Ribosomal protein uS8, of the small subunit, offers a binder a chemically mixed site. Exposed leucine and valine side chains lie among charged residues and open loop backbone, so a partner must cover nonpolar surface while satisfying the polar groups beside it.

Target sequence: MSLSDPLGDMLTRIRNAQRARHAACVAPASKLRANVLEALRREGYIRGYAQEDLRKGVAQLRIELKYLDGEPVIKEIHRVSKPGRRVYSKIKELPRVYAGLGVSILSTPRGVLSDAEARAANVGGEVLCRVF

Starting minibinder, 69 residues: MSKRILLLYYRFSARRPDFSLDDFAELVVNNPEELKKFLQERMEPDIAEKFFEEIQKEMKKYLEEKRKQ

The two are predicted to dock like this:
């Protein structure tokens, strides 16, 4: 069965793994999913990630989750733009997440960026997810 | 110490290898301009200033408690 929203699936795996207090989780690899993980790493929400080749042409991303005193660093993570209902935003129209204590992650012409990075580069794009 | 401050430390330190909470506390107390810039880039000025004051208060307390050990 193919996934209708592969990025959304990865975010759900992260959410479930953090609720279960697992040290890591895995998701199928893709450029978009890896780029979102890199933005999460840059913003301090995960410890890191790595691509693991399972066999020729099949790869996964191993995601190292981050905790503070046993509590997940990611409190909430939500898919915003979805296949079938895309959401785009200019920087002027992009609201801050919890007054700046959280982030949005966007796909832009300059790459997959957090909202702070997108504002600094003055580019808008597709709002992929929101994280707190 | 507030979870909000510790989560901010994790976000601030994400691009800084080997940057401990002790390092963060020393930076906040002794050379805070980079933290002020980080907050101002992400928050409205009045919110950034209030949060900075809260962070600095807690980091001074953290360092004071650590010296007693």
């Amino acid at each position: 069965m193919s996934l209708s929203d592969p990025l959304g699936d990865m975010l759900t795996r992260i959410r479930n793994a953090q609720r279960a207090r697992h040290a890591a989780c895995v998701a199928p690899a893709s450029k978009l999913r890896a780029n979102v993980l890199e933005a999460l790493r840059r913003e301090g929400y995960i410890r890191g990630y790595a691509q693991e080749d399972l066999r020729k042409g099949v790869a996964q991303l191993r995601i190292e989750l981050k905790y503070l005193d046993g509590e997940p660093v990611i409190k909430e993570i939500h898919r915003v733009s979805k296949p079938g209902r895309r959401v785009y935003s200019k920087i002027k129209e992009l609201p801050r997440v919890y007054a700046g204590l959280g982030v949005s992650i966007l796909s832009t012409p300059r790459g997959v960026l957090s909202d702070a990075e997108a504002r600094a580069a003055n580019v808008g794009g597709e709002v992929l997810c929101r994280v707190f | 110490m507030s979870k909000r401050i510790l989560l901010l430390y994790y976000r601030f330190s994400a691009r800084r290898p080997d940057f401990s909470l002790d390092d963060f506390a020393e930076l906040v107390v002794n050379n805070p301009e980079e933290l002020k810039k980080f907050l101002q880039e992400r928050m409205e000025p009045d919110i950034a200033e209030k949060f900075f004051e809260e962070i600095q208060k807690e980091m001074k307390k953290y360092l004071e408690e650590k010296r007693k050990q």

All structures and binding outcomes described here are computed, not measured.

In the starting model, binder helix 1 runs past target Leu68, Val73, Glu43 and Leu101. Helix 3, the following loop and helix 4 add contacts around target Arg96, Gly100 and Leu101. Each step modifies the current lead, and its substitutions are carried forward only if the variant ranks better.

## Step 1: R11E + R42G

Binder Arg11, in helix 1, and Arg42, in helix 3, both form salt bridges with target Glu43. With both replaced, the design is predicted to bind worse. No reliable pose emerges. Removing two positive partners of Glu43 and adding an acid is a plausible cause, though the two effects cannot be separated.

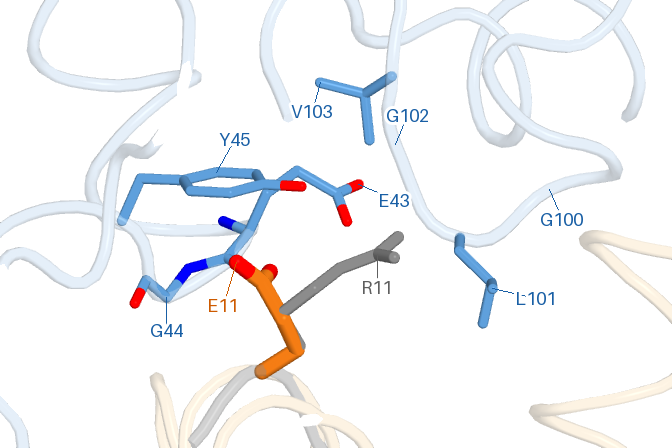
R11E overlaid on the earlier pose, with the old side chain gray, the new one orange, and target residues including Glu43, Tyr45 and Leu101 blue. These views use one predicted model apiece and draw its polar contacts as dashes; only those that persist from model to model count as bonds in the text.

## Step 2: R11Y

Besides its salt bridge, binder Arg11 lies against target Tyr45 and hydrogen-bonds to the backbone of target Leu101. The tyrosine variant ranks worse, and its placement is uncertain. An aromatic ring probably cannot replace arginine's charge and multiple hydrogen-bond donors.

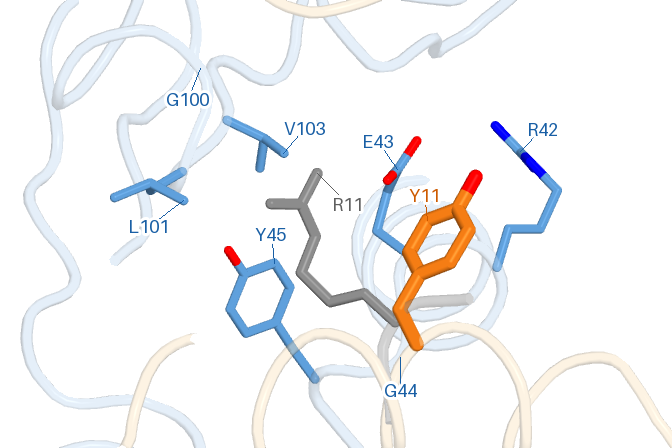
R11Y overlaid on the earlier pose, near target Glu43, Tyr45 and Leu101.

## Step 3: Y10R

Binder Tyr10, in helix 1, rests against target Lys66, Leu68 and Val73. Arginine leaves predicted binding essentially unchanged. The pose shifts, with the new side chain touching target Leu68 and hydrogen-bonding to the Pro72 backbone, but also approaching the positive Lys75. Gains and losses may cancel.

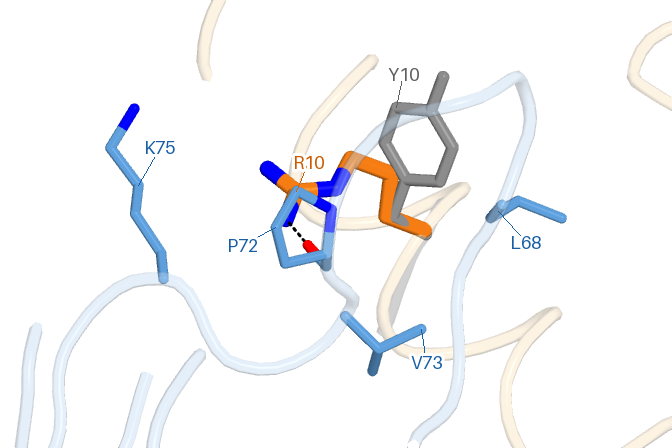
Y10R near target Leu68, Pro72, Val73 and Lys75, with the old binder overlaid on the new pose.

## Step 4: R42D

Binder Arg42 pairs with target Glu43, touches Ala116 and makes a backbone hydrogen bond with Arg96. The aspartate variant is expected to be a weaker binder. It cannot be placed with confidence, and repulsion from target Glu43 is a likely reason.

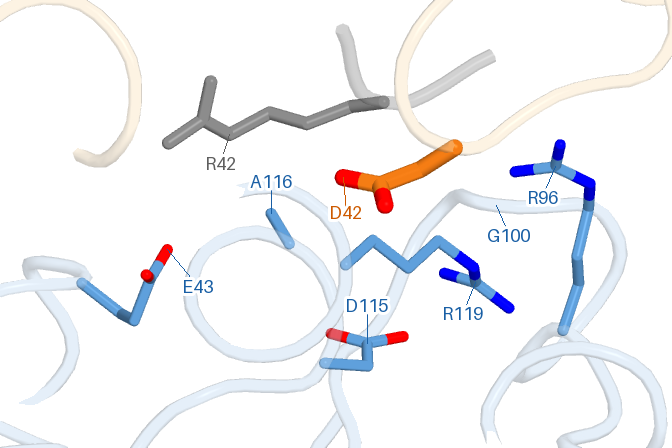
R42D beside target Glu43, Arg96 and Ala116.

## Step 5: E44D

Glu44, in the binder loop after helix 3, forms a salt bridge with target Arg96. Shortened to aspartate, it gives a design that ranks about the same. The bridge persists, suggesting that the pairing accommodates either length.

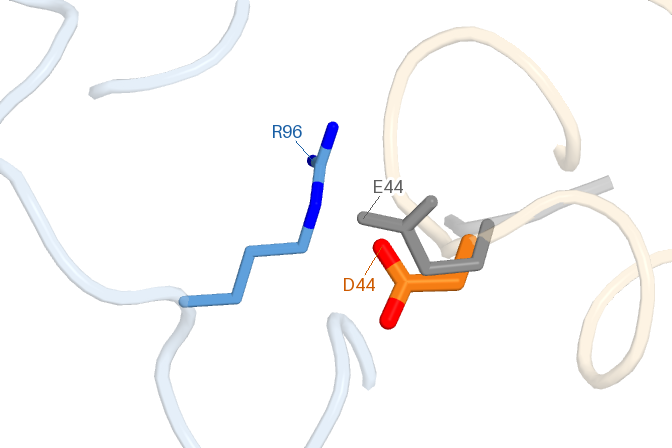
E44D beside target Arg96.

## Step 6: R42H

Histidine replaces binder Arg42, a partner of target Glu43. Predicted binding holds steady. His42 hydrogen-bonds to that glutamate and keeps the contacts with target Arg96 and Ala116, so a polar link may suffice without a full salt bridge.

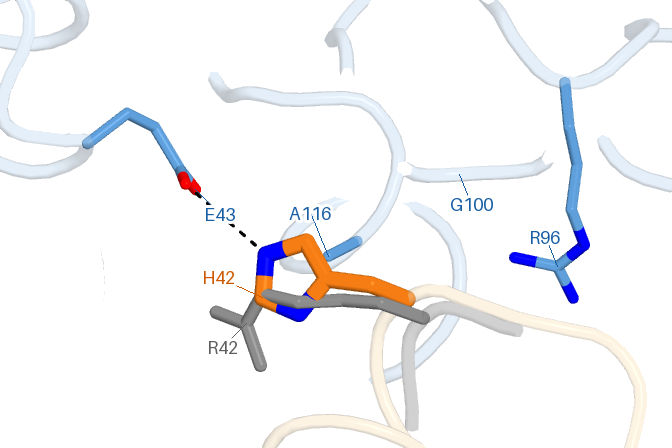
R42H with target Glu43, Arg96, Gly100 and Ala116.

## Step 7: Y10F

This substitution removes the hydroxyl from binder Tyr10, which touches target Lys66, Leu68 and Val73. The variant ranks level with the current lead. Phe10 keeps the first two contacts and loses the third, suggesting that the hydroxyl contributes little.

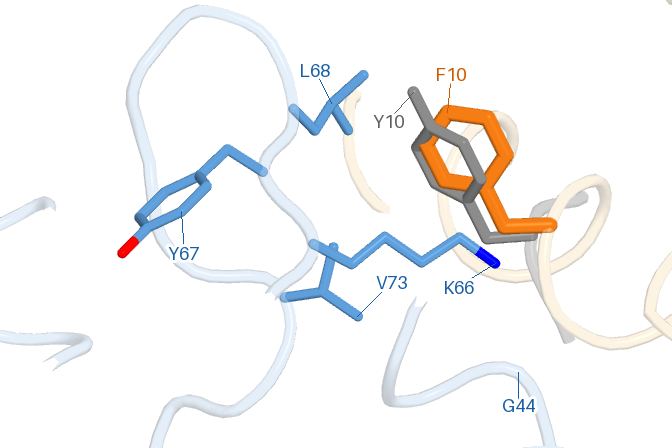
Y10F near target Lys66, Leu68 and Val73.

## Step 8: R4M + A14W

In binder helix 1, Arg4 lies against target Leu101, while Ala14 only grazes the target stretch from Arg41 to Gly44. The modelled interface is neither better nor worse. Met4 still meets the leucine, and Trp14 finds no lasting partner, so its added bulk apparently goes unused.

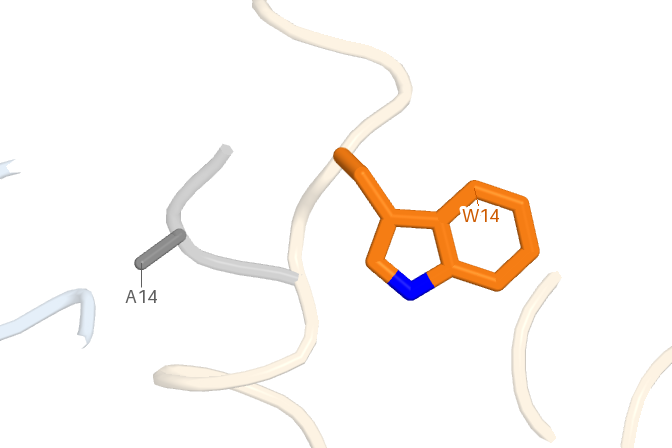
A14W, with the old binder overlaid on the new pose and no target residue near enough to draw.

## Step 9: R42D + M43R

Binder Arg42 pairs with target Glu43, and its loop neighbour Met43 covers target Gly100 and Leu101. Predicted binding is reduced when both change, and no dependable pose results. R42D was unfavorable alone, so the contribution of M43R remains unknown.

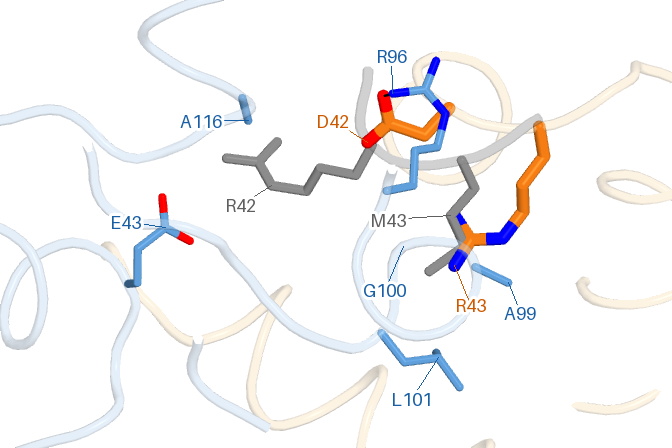
R42D + M43R near target Glu43, Arg96, Gly100 and Leu101.

## Step 10: L6Y

Binder Leu6, in helix 1, contacts target Leu68. Tyrosine makes no appreciable difference to the ranking. It touches the same leucine, which seems to accept either an aliphatic or an aromatic neighbour. The starting design is still the current lead.

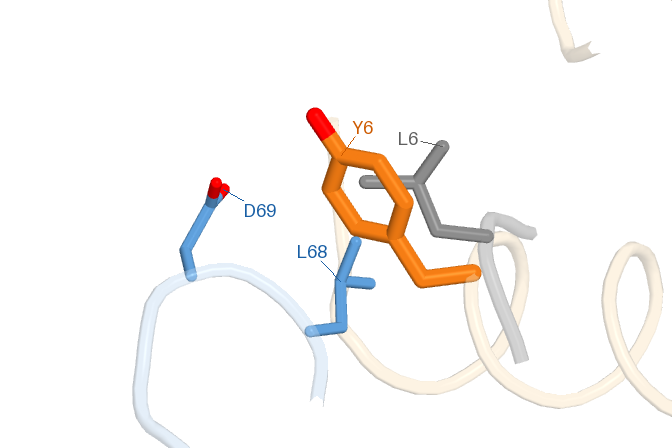
L6Y beside target Leu68 and Asp69.

## Step 11: E44K + F51Y

Binder Glu44 pairs with target Arg96, and binder Phe51, in helix 4, meets target Leu101. This variant is predicted to bind better and becomes the current lead. Lys44 gives up the salt bridge, while Tyr51 stays on target Leu101, which gains a contact with binder Leu8 and loses one with binder Met43. Repacking around the leucine may help, but the contacts do not clearly explain the gain, and neither substitution can be credited alone.

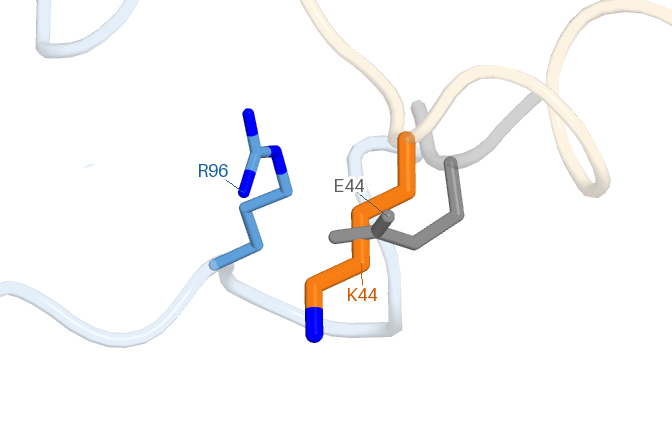
E44K beside target Arg96.

## Step 12: Y10W + R11A

In the current lead, binder Tyr10 touches target Lys66 and Leu68, and binder Arg11 bonds to target Glu43, Tyr45 and Leu101. The modelled interface deteriorates when both are replaced. Ala11 makes no stable contact, Trp10 keeps only target Leu68, and binder Leu7 leaves target Leu68 and Val73. Loss of the arginine network would fit step 2, although tryptophan may also contribute.

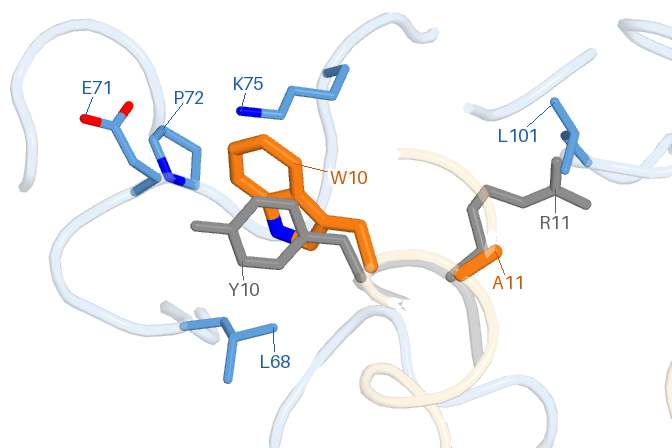
Y10W + R11A near target Leu68, Pro72 and Leu101, with the old binder overlaid on the new pose.

## Step 13: R42L + Y51M

Binder Arg42 bridges to target Glu43, and binder Tyr51 leans on target Leu101. The double substitution ranks worse. Leu42 retains only the backbone hydrogen bond with target Arg96, Met51 scarcely reaches Leu101, and helix 1 also loses contacts. Either change could be responsible.

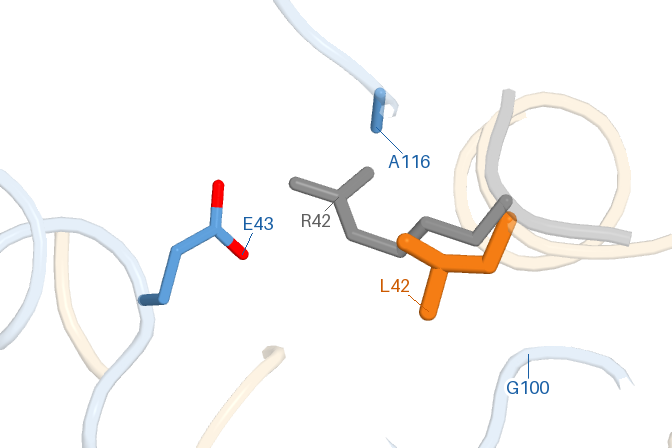
R42L near target Glu43, Gly100 and Ala116.

## Step 14: M43F

Binder Met43 now sits against target Gly100. With phenylalanine there, the design is expected to be a weaker binder. The ring spreads over target Ala99, Gly100 and Leu101, but binder Leu7 loses target Leu68 and Val73, and binder Leu8 loses Leu101. A rigid ring may gain local contact at the expense of how helix 1 sits.

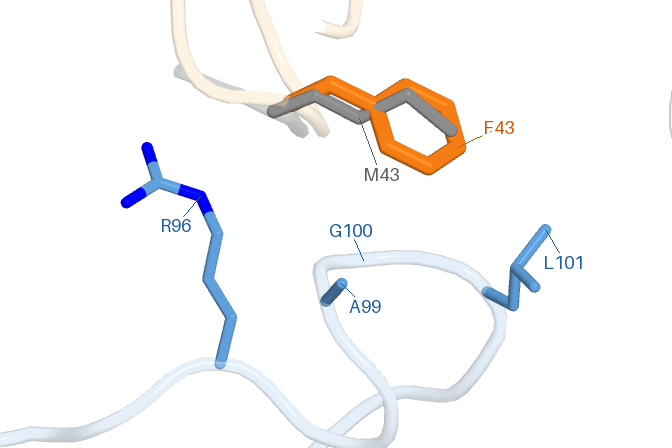
M43F with target Arg96, Ala99, Gly100 and Leu101.

## Step 15: K57R

Lys57, in binder helix 4, has no persistent contact with the target. Predicted binding is unchanged by arginine, which likewise finds no partner and keeps the same charge.

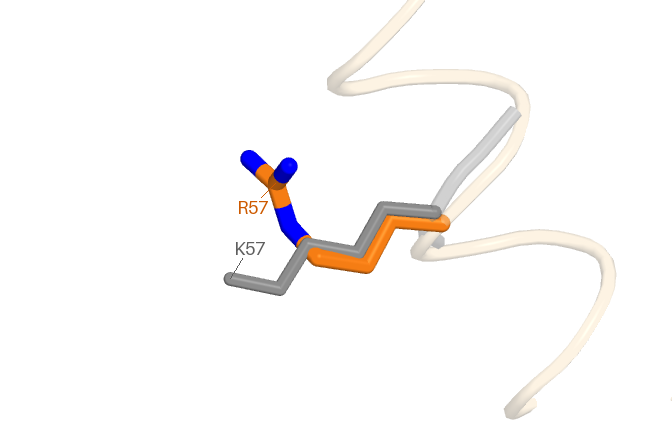
K57R, with no target residue near enough to draw.

## Step 16: Y10A

Alanine removes the ring of binder Tyr10, which lies against target Lys66 and Leu68. The design is predicted to bind far better and becomes the current lead. Ala10 makes a backbone hydrogen bond with target Lys66 and touches Val73. Binder Met43 regains target Leu101, while binder Leu7 loses Leu68. A small side chain probably lets the helix settle closer to the target loop, which would also explain why the bulky arginine and phenylalanine brought no gain.

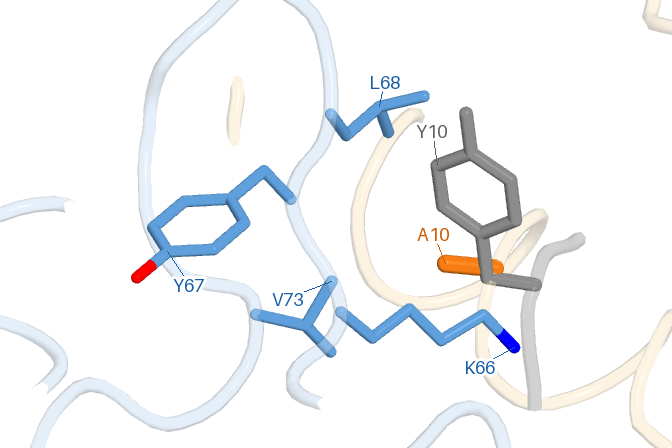
Y10A beside target Lys66, Tyr67, Leu68 and Val73.

## Step 17: E41I

Binder Glu41, in helix 3, just brushes target Ala116. The isoleucine variant ranks about the same and is not kept. Ile41 settles against that alanine, but binder Arg15 comes near the similarly charged target Arg41, perhaps offsetting any benefit.

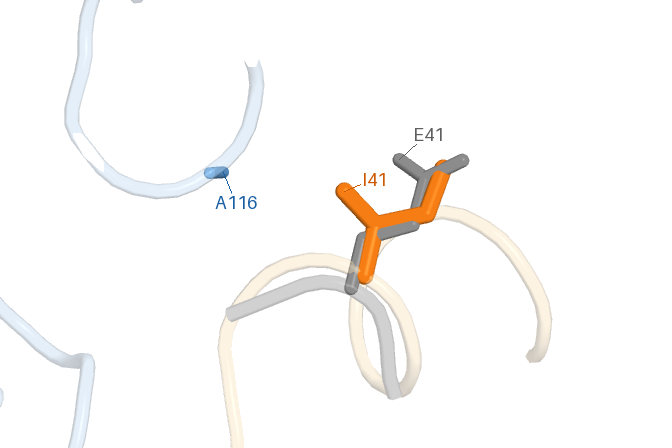
E41I beside target Ala116.

## Step 18: R42T

Binder Arg42 still has its salt bridge with target Glu43 and its backbone hydrogen bond with Arg96. Threonine reduces predicted binding. It keeps the backbone bond and touches target Gly100, but no longer engages Glu43. Since histidine preserved that link and was tolerated, threonine is probably too short.

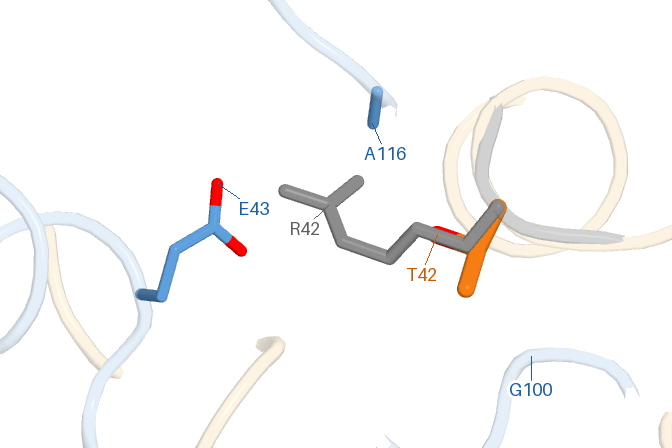
R42T near target Glu43, Gly100 and Ala116.

## Step 19: R16Y

Arg16, in the binder loop after helix 1, makes no sustained target contact. With tyrosine, the design ranks better and becomes the current lead. Tyr16 has no lasting partner either, and binder Arg15 loses its salt bridge with target Glu117, so the contacts leave this gain unexplained.

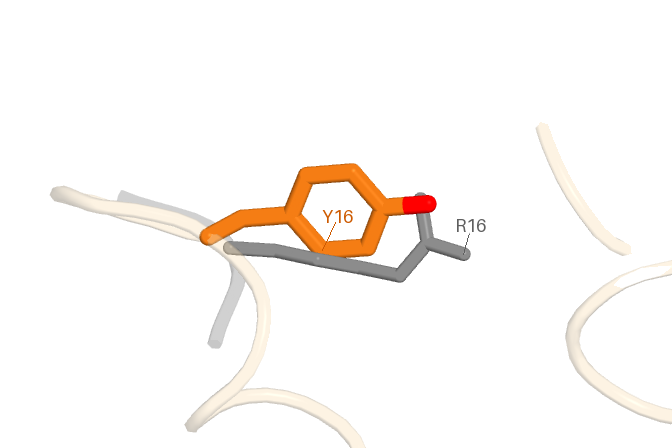
R16Y, with no target residue near enough to draw.

## The final design

The best design carries Y10A + R16Y + E44K + F51Y. It ranks far better than the start, and its interface is predicted with confidence.

Final sequence: MSKRILLLYARFSARYPDFSLDDFAELVVNNPEELKKFLQERMKPDIAEKYFEEIQKEMKKYLEEKRKQ

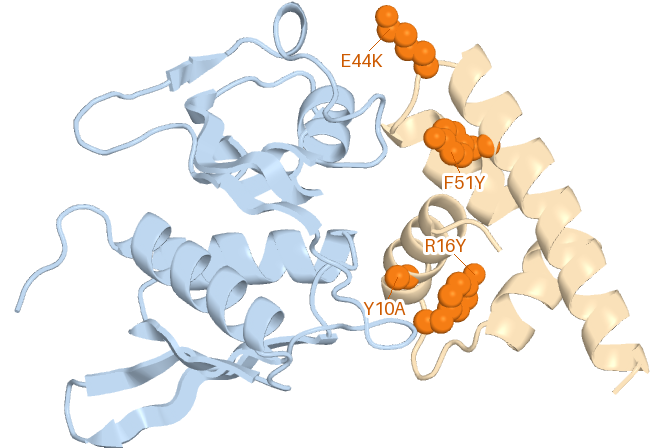
The final complex, with the target pale blue, the binder pale orange, and side chains that differ from the start as orange spheres.

## What this target wants

The predictions favor two polar anchors on target Glu43. Binder position 11 is best served by arginine, which also bonds to target Tyr45 and the Leu101 backbone. Position 42 needs a donor able to reach the glutamate, either arginine or histidine. At binder position 10, alanine is strongly favored over tyrosine, apparently making room for a backbone hydrogen bond with target Lys66.

Around these anchors, the models favor nonpolar cover for target Leu101, supplied by binder Arg4, Leu8, Met43 and Tyr51, while binder Tyr9 and Ala10 meet target Leu68. Binder Tyr16 is favored for unclear reasons, and Lys44 and Tyr51 are supported only as a pair, which shows that the salt bridge to target Arg96 is dispensable. The predictions argue against replacing binder Arg11, putting aspartate or threonine at position 42, or exchanging the flexible Met43 for phenylalanine.